The surface this binder covers lies on a DNA-binding protein from Nitrososphaerota. It spans a helix rich in charged side chains, neighbouring strands and loops, and a greasy stretch near the start of the chain. The binder is a helical miniprotein of 77 residues. All structures and outcomes here are computed predictions, and none comes from an assay.

Target sequence: MFMLACWRLLCMKYKVGGSILMVKLDDGEDFLERLHEALREAGVNSGVILSCAGMFRNSRIAFFKGEYAGRDFPEPMEIVSMEGNIALSEDGKIFPHIHVCLADESQKAHGGHLLGATVHNTAELAILILKDVKLLRRKTDSRVELQIE

Starting binder: PSAKDFSPEEQEALKRWASEKLDFYEWHVNQTGRVSEPLKKRLLEVIELLEELGEEDLKKRGEKVLKKFEKAERENQ

Co-folded model of the target and the binder:
């Protein structure tokens, strides 16, 4: 148990305070991977993104056109906003749905559906934990829709 | 030290952890088509752990996910 924590958790810091999960992510970590780990370890199945401050590099952001068509941004960008929710898919797996606005060095903003990013410098994430509401994702013919129970 | 140096209980915990990581990697590449250098490095470490644990079925599952990562890398170039 201790070695498991040391092997994968030494570089990740999180705590639950009341209904809020706070996560600190370090430079070079994959954002979605570490988010998934923090959610699993904290036992969070349903939640709402409250905020994230920090930077990304090598991000992929998409616009929906019948499917998500992603665009890659190698450069570091500031996280201006992060919005979204955490749900469970039909097979019980964590399903994040996150939109971002990222600003490049010229302060130009690029926004859309987050497909992934590497943490640049730091990312400081807050999530509201939903205890009496279940957020679920159900496949339809064309997409994965949110169901609220 | 090798994964086999842990107790049987610790080895079982490592197996469960690795299975959950494979669940995430498979979901992620299927949903996003994105692979990053740190993500691929972590997948390779999970595959190595499964080999050290003698978990052949899970290791084969990890290798299938790695093929998806490699396909996604080619398509992103």
């Amino acid at each position: 148990m201790f070695m498991l924590a040391c092997w994968r958790l030494l570089c990740m810091k999180y705590k639950v305070g009341g209904s809020i999960l706070m996560v600190k992510l370090d430079d070079g970590e994959d954002f979605l991977e570490r988010l998934h780990e923090a959610l699993r370890e904290a036992g969070v199945n349903s939640g709402v993104i409250l905020s994230c401050a920090g930077m990304f590099r090598n991000s992929r952001i998409a616009f929906f056109k019948g499917e998500y068509a992603g665009r890659d941004f190698p450069e570091p960008m500031e996280i201006v906003s992060m919005e979204g929710n955490i749900a469970l898919s039909e097979d019980g797996k964590i399903f994040p749905h996150i939109h971002v606005c990222l600003a490049d060095e010229s302060q130009k903003a690029h926004g859309g559906h987050l497909l992934g990013a590497t943490v640049h410098n730091t990312a400081e994430l807050a999530i509201l934990i939903l205890k009496d509401v279940k957020l679920l994702r159900r496949k339809t013919d064309s997409r994965v829709e949110l169901q609220i129970e | 030290p090798s994964a086999k140096d842990f107790s049987p209980e610790e080895q079982e915990a490592l197996k469960r952890w690795a299975s959950e990581k494979l669940d995430f990697y498979e979901w992620h590449v299927n949903q996003t088509g994105r692979v990053s250098e740190p993500l691929k490095k972590r997948l390779l470490e999970v595959i190595e752990l499964l080999e050290e644990l003698g978990e052949e079925d899970l290791k084969k599952r990890g290798e299938k996910v790695l093929k998806k990562f490699e396909k996604a890398e080619r398509e992103n170039q």

Each mutant is compared with the parent, meaning the best design so far. Replacements are always in the binder.

Could arginine in place of Lys21, with leucine for Glu9, phenylalanine for Leu39 and glutamine for Asn76, give the binder a tighter hold? Prediction: no, a far looser hold. In the parent, Lys21 forms salt bridges with target Glu33 and Glu37, Leu39 lies against target Asp30 and Glu33, and Asn76 hydrogen-bonds to target Arg60. The mutant cannot be placed reliably, so the cause stays unclear.

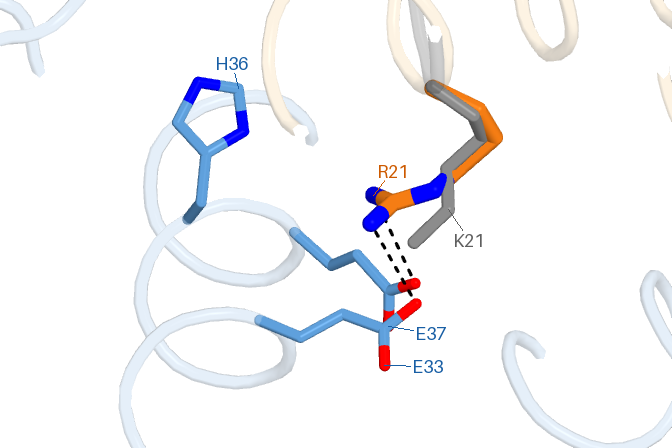
Arginine in place of Lys21 near target Glu33, His36 and Glu37, with the old side chain gray, the new one orange and the target blue. In every panel, a dashed line is a polar contact in that particular model; only those that persist from model to model count as bonds in the text.

Would you keep or drop a mutant with tryptophan in place of Glu20, phenylalanine for Leu14, and tyrosines for Ser36 and Pro38? Prediction: drop it; binding suffers. Trp20 trades a salt bridge with target Arg40 for packing against Arg40 and Glu41. Phe14 reaches target Trp7, and Tyr38 hydrogen-bonds to target Asp30 as Ser36 did. The binder shifts, and its loop loses polar links to target Asp30, Asn58 and Arg60, perhaps outweighing the gains.

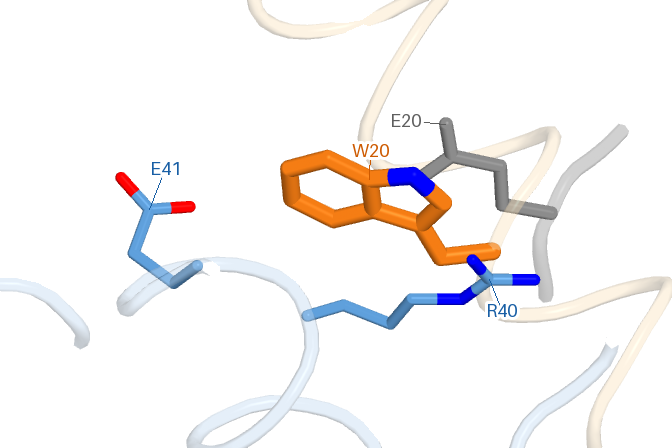
Tryptophan in place of Glu20, beside target Arg40 and Glu41.

Does tyrosine in place of Phe24, with leucine for Glu20, asparagine for Asp23 and lysine for Arg42, improve or worsen binding? Prediction: worsens it greatly, leaving no dependable pose. The mutant removes the acids paired with target Arg40 and Lys93, and adds a hydroxyl to a ring nestled against target Leu32, Glu33 and His36. Any of these could contribute.

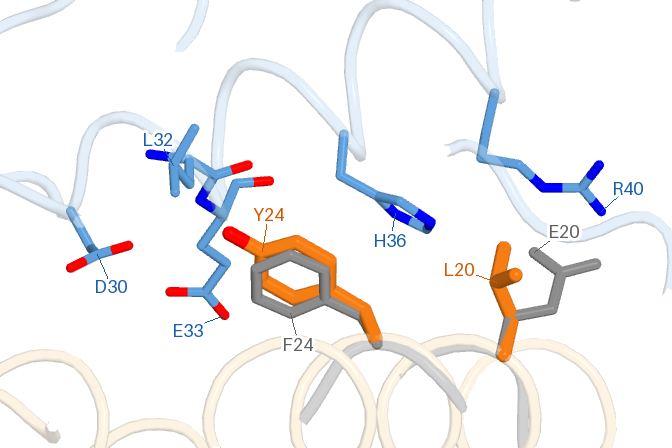
Tyrosine in place of Phe24 and leucine in place of Glu20, overlaid on the parent's pose near target Leu32, His36 and Arg40.

Could phenylalanine in place of the binder's Arg34 tighten the hold? Prediction: yes, a tighter hold. This loop arginine makes a salt bridge with target Asp30 and a hydrogen bond to the backbone of target Asn58. Phenylalanine gives those up but still rests against target Arg60 and Gly116. A flat, neutral ring probably suits the neighbourhood of Arg60 better than another positive charge. This mutant becomes the parent.

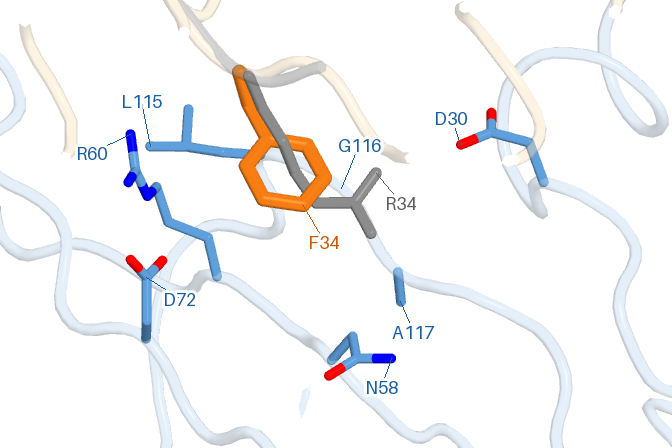
Phenylalanine in place of Arg34, among target Asp30, Asn58, Arg60 and Gly116.

Would you keep or drop phenylalanine in place of Trp27? Prediction: keep it; binding improves. On the binder's first helix, tryptophan leans on target Phe95 and Pro96. The smaller ring stays with Phe95 and meets target Ser89 and Lys93 instead of Pro96, which suggests a better fit against these strands. The replacement is carried forward.

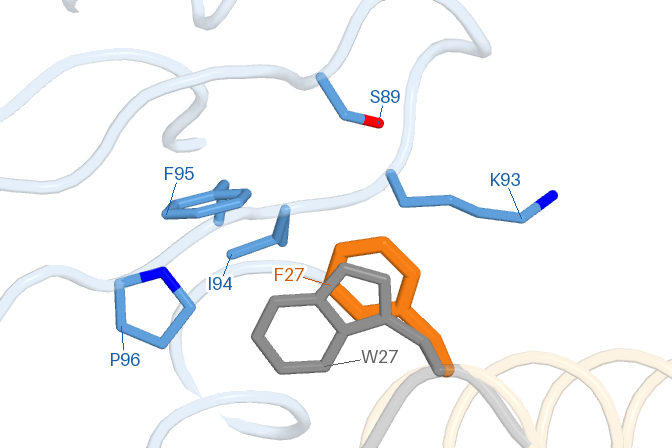
Phenylalanine in place of Trp27, near target Ser89, Lys93, Phe95 and Pro96.

Can you tell whether serine in place of Glu20 improves or worsens binding? Prediction: worsens it. Glutamate reaches from the first helix to pair with target Arg40, whereas the short, neutral serine makes no lasting contact. With nothing else replaced, the lost salt bridge is the likely cause.

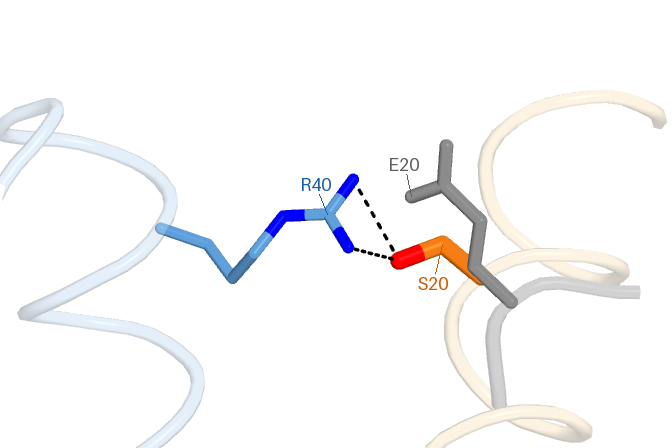
Serine in place of Glu20, opposite target Arg40.

Could leucine in place of Phe6 give a tighter hold? Prediction: no, the hold stays similar. In the binder's opening loop, phenylalanine only grazes target Met3, and leucine settles against target Phe2. Either greasy side chain seems adequate at this edge. The parent stays.

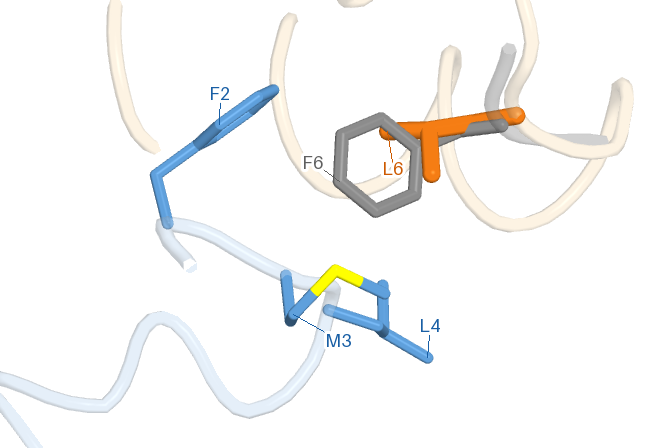
Leucine in place of Phe6, near target Phe2, Met3 and Leu4.

Would you keep or drop methionine in place of Lys21, with glutamine for Pro1, arginine for Gln31 and aspartate for Glu55? Prediction: keep it; binding improves. Met21 exchanges salt bridges for packing along target Glu33, His36 and Glu37. Where Gln31 only brushed target Phe95, Arg31 lies across Phe95 and Pro96 and hydrogen-bonds to the Pro96 backbone. Gln1 and Asp55 make no persistent contact. Met21 and Arg31 are plausible contributors, but neither is tested alone. All four replacements enter the parent.

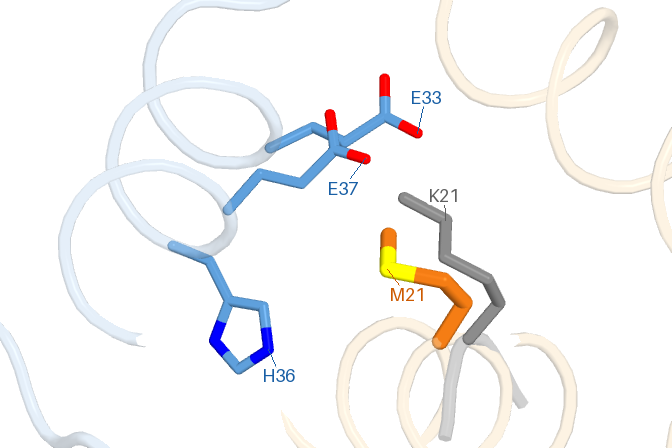
Methionine in place of Lys21, along target Glu33, His36 and Glu37.

Does aspartate in place of Phe24, with leucine for Met21, histidine for Leu39 and glutamine for Glu48, improve or worsen binding? Prediction: worsens it greatly. Asp24 gains a hydrogen bond to target His36 and salt bridges with target Arg40 and Lys93, but leaves target Leu32 and Glu33. Leu21 hardly reaches the target, His39 keeps leucine's neighbours, and Gln48 stays clear. The new polar bonds apparently cannot repay the lost packing.

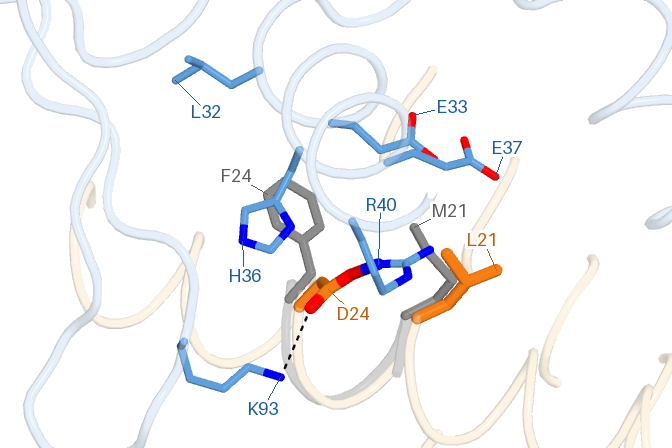
Aspartate in place of Phe24 and leucine in place of Met21, near target Leu32, His36, Arg40 and Lys93.

Could glutamine in place of Arg42, with arginine for Glu20 and tyrosines for Phe34 and Pro38, tighten the hold? Prediction: no, a far looser hold, with no trustworthy placement. Glutamine cannot reproduce Arg42's salt bridges from the second helix to target Glu33 and Glu37, and Arg20 would face a like charge in target Arg40. Both are plausible costs, inseparable here from the tyrosines.

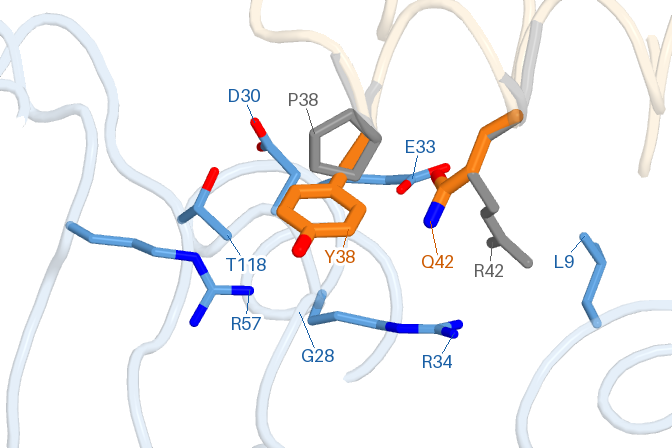
Glutamine in place of Arg42 and tyrosine in place of Pro38, overlaid on the parent's pose near target Asp30, Glu33 and Thr118.

Would you keep or drop glutamine in place of Phe34? Prediction: drop it; binding suffers badly. The parent's ring covers target Arg60, Leu115 and Gly116, and with glutamine the binder finds no convincing position. Removing positive charge here is evidently not enough; the broad aromatic face probably matters too.

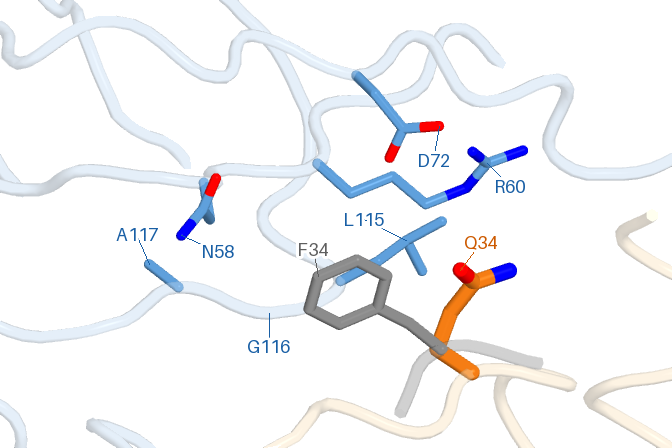
Glutamine in place of Phe34, near target Arg60, Leu115 and Gly116.

Can you tell whether phenylalanine in place of His28 improves or worsens binding? Prediction: worsens it greatly. Both rings reach from the first helix to target Leu32. In the mutant, however, the binder's Phe24 loses its contact with Leu32, and its Arg31 no longer rests on target Pro96. The larger ring may crowd its neighbours out of position.

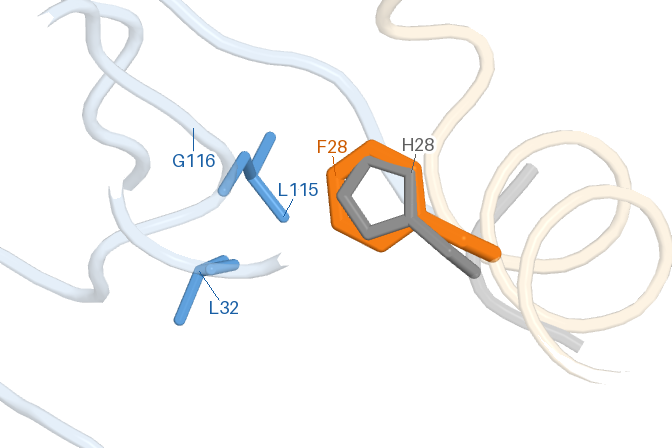
Phenylalanine in place of His28, near target Leu32, Leu115 and Gly116.

Could glutamate in place of Leu39 give a tighter hold? Prediction: no, a far looser hold. On the second helix, leucine sits against the target's acidic Asp30 and Glu33. Glutamate brings its own negative charge close to Asp30, so repulsion is a likely cost. Farther off, the binder's Arg31 loses its grip on target Pro96.

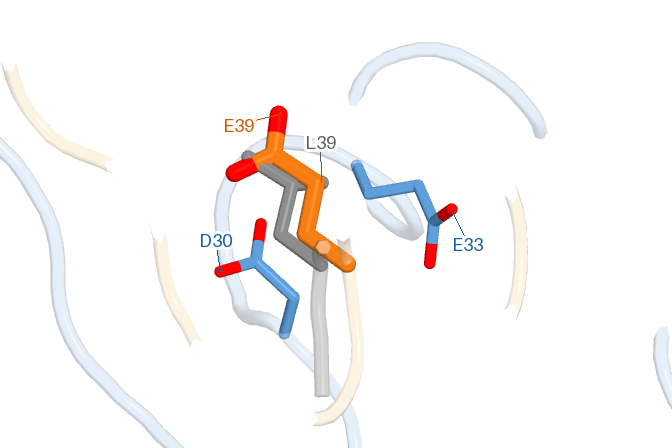
Glutamate in place of Leu39, beside target Asp30 and Glu33.

Would you keep or drop tyrosine in place of Glu20, with lysine for Ala3 and aspartates for Ser36 and Glu52? Prediction: drop it; binding suffers badly, and the pose is uncertain. Tyr20 cannot form the salt bridge with target Arg40, while Asp36 puts an acid where serine hydrogen-bonded to target Asp30. These seem likelier causes than positions 3 and 52, which had no regular target contact.

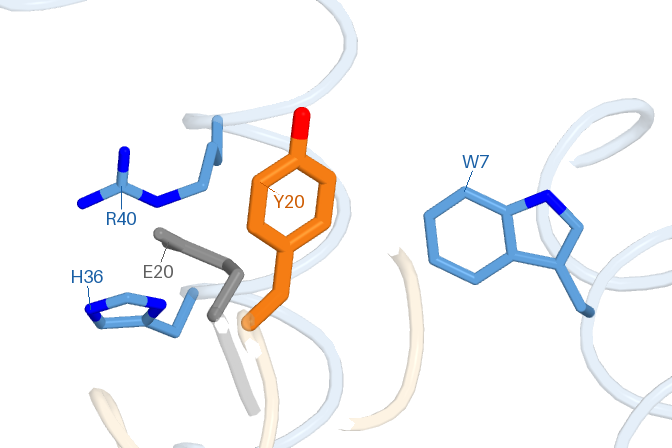
Tyrosine in place of Glu20, near target Trp7, His36 and Arg40.

Does isoleucine in place of Phe34, with tyrosine for Phe6, arginine for Glu20 and lysine for Arg31, improve or worsen binding? Prediction: worsens it greatly. The mutant alters the parent's contacts with target Arg60, Met3, Arg40 and Pro96 all at once. No reliable complex emerges, so the loss cannot be pinned on one replacement.

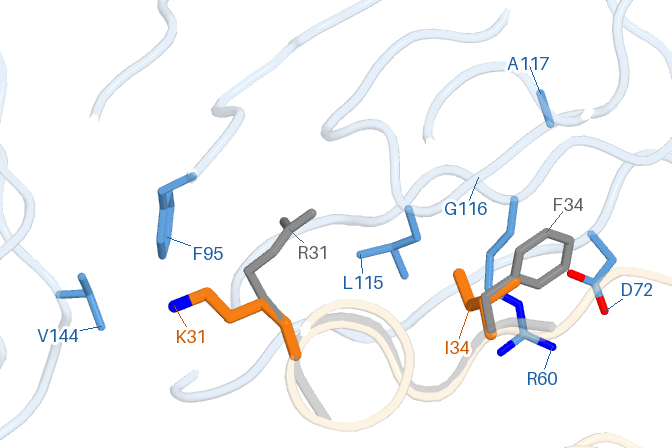
Isoleucine in place of Phe34 and lysine in place of Arg31, overlaid on the parent's pose near target Arg60, Phe95 and Leu115.

Could arginine in place of Glu10 tighten the hold? Prediction: no, the hold stays similar. Early in the first helix, glutamate only skims target Leu4. Arginine comes near the like charge of target Arg8 without evident cost, perhaps because a flexible side chain at the rim can turn toward water. The parent stays.

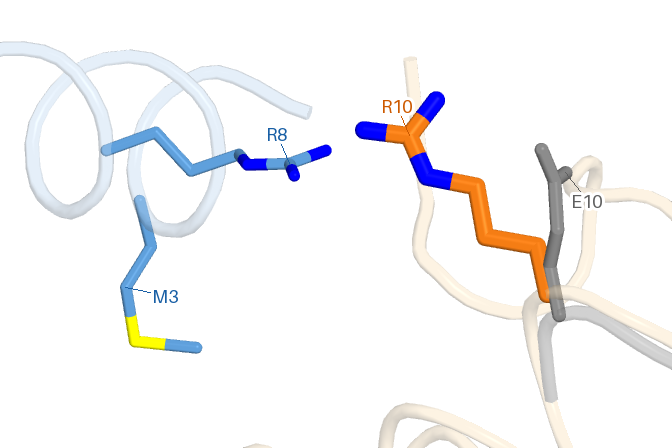
Arginine in place of Glu10, near target Met3 and Arg8.

Would you keep or drop leucine in place of Phe24? Prediction: drop it; binding suffers badly. Leucine still meets target Glu33 and His36 but misses target Leu32. The binder's His28 also loses touch with Leu32, and its Arg31 with target Pro96. Being greasy seems insufficient here, since the ring's size and shape may seat the whole helix.

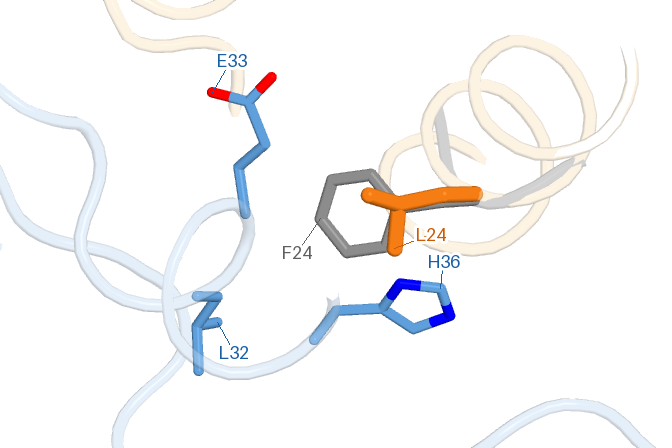
Leucine in place of Phe24, against target Leu32, Glu33 and His36.

Can you tell whether aspartate in place of Glu48 improves or worsens binding? Prediction: neither; it looks neutral. Neither acid makes lasting contact with the target from this spot on the second helix, which probably explains why shortening it matters little. The parent stays.

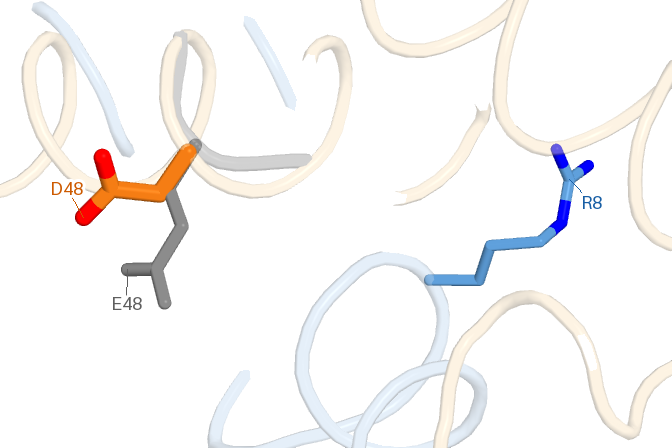
Aspartate in place of Glu48, shown with target Arg8.

Could isoleucine in place of Phe34, with proline for Glu10, methionine for Phe27 and glutamine for Glu52, give a tighter hold? Prediction: no, a far looser hold. Ile34 keeps target Arg60 and Leu115 but loses Gly116. Met27 gives up target Ser89, Lys93 and Phe95 and merely brushes Ile94. Pro10 and Gln52 stay off the target, though proline may disturb the first helix. Losing the aromatic rings is a plausible cause, but is not isolated.

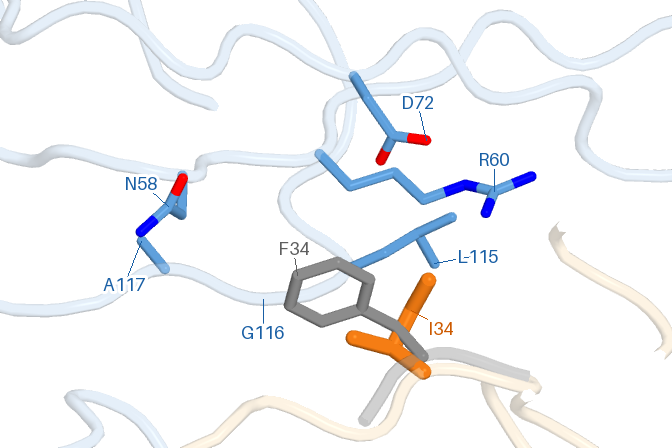
Isoleucine in place of Phe34, near target Arg60, Leu115 and Gly116.

The best design overall is the last parent, carrying Gln1, Met21, Phe27, Arg31, Phe34 and Asp55. It is predicted to bind far better than the starting binder, and its interface is modelled with confidence.

Final binder: QSAKDFSPEEQEALKRWASEMLDFYEFHVNRTGFVSEPLKKRLLEVIELLEELGDEDLKKRGEKVLKKFEKAERENQ

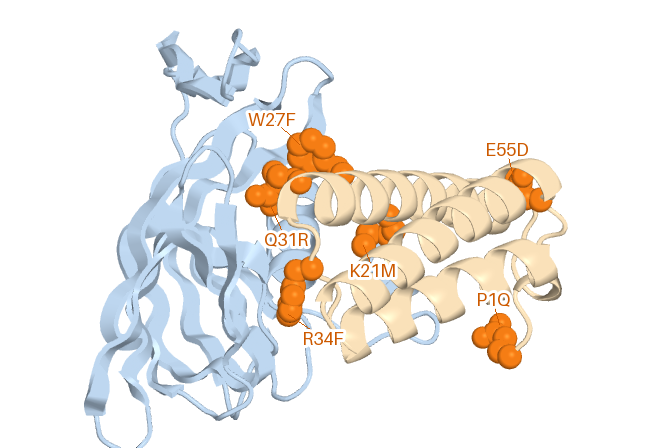
The final complex, with the target pale blue, the binder pale orange and side chains that differ from the start as orange spheres.

For this target, the predictions favor well-fitted phenylalanines at binder position 24 against target Leu32 and His36, at 27 against target Phe95, and at 34 against target Arg60 and Gly116. Around them they favor glutamate at 20 for target Arg40, histidine at 28 beside target Leu32, and leucine at 39 beside target Asp30. Methionine at 21 along the target's helix and arginine at 31 on target Pro96 are supported only as part of a group. Ser36 and Arg42 supply polar partners for the target's acids, though neither is tested alone. Binder positions 6, 10 and 48 tolerate the replacements tried singly.

The predictions argue against giving up the rings at binder positions 24 and 34, enlarging 28, removing the acid at 20, or placing an acid next to target Asp30.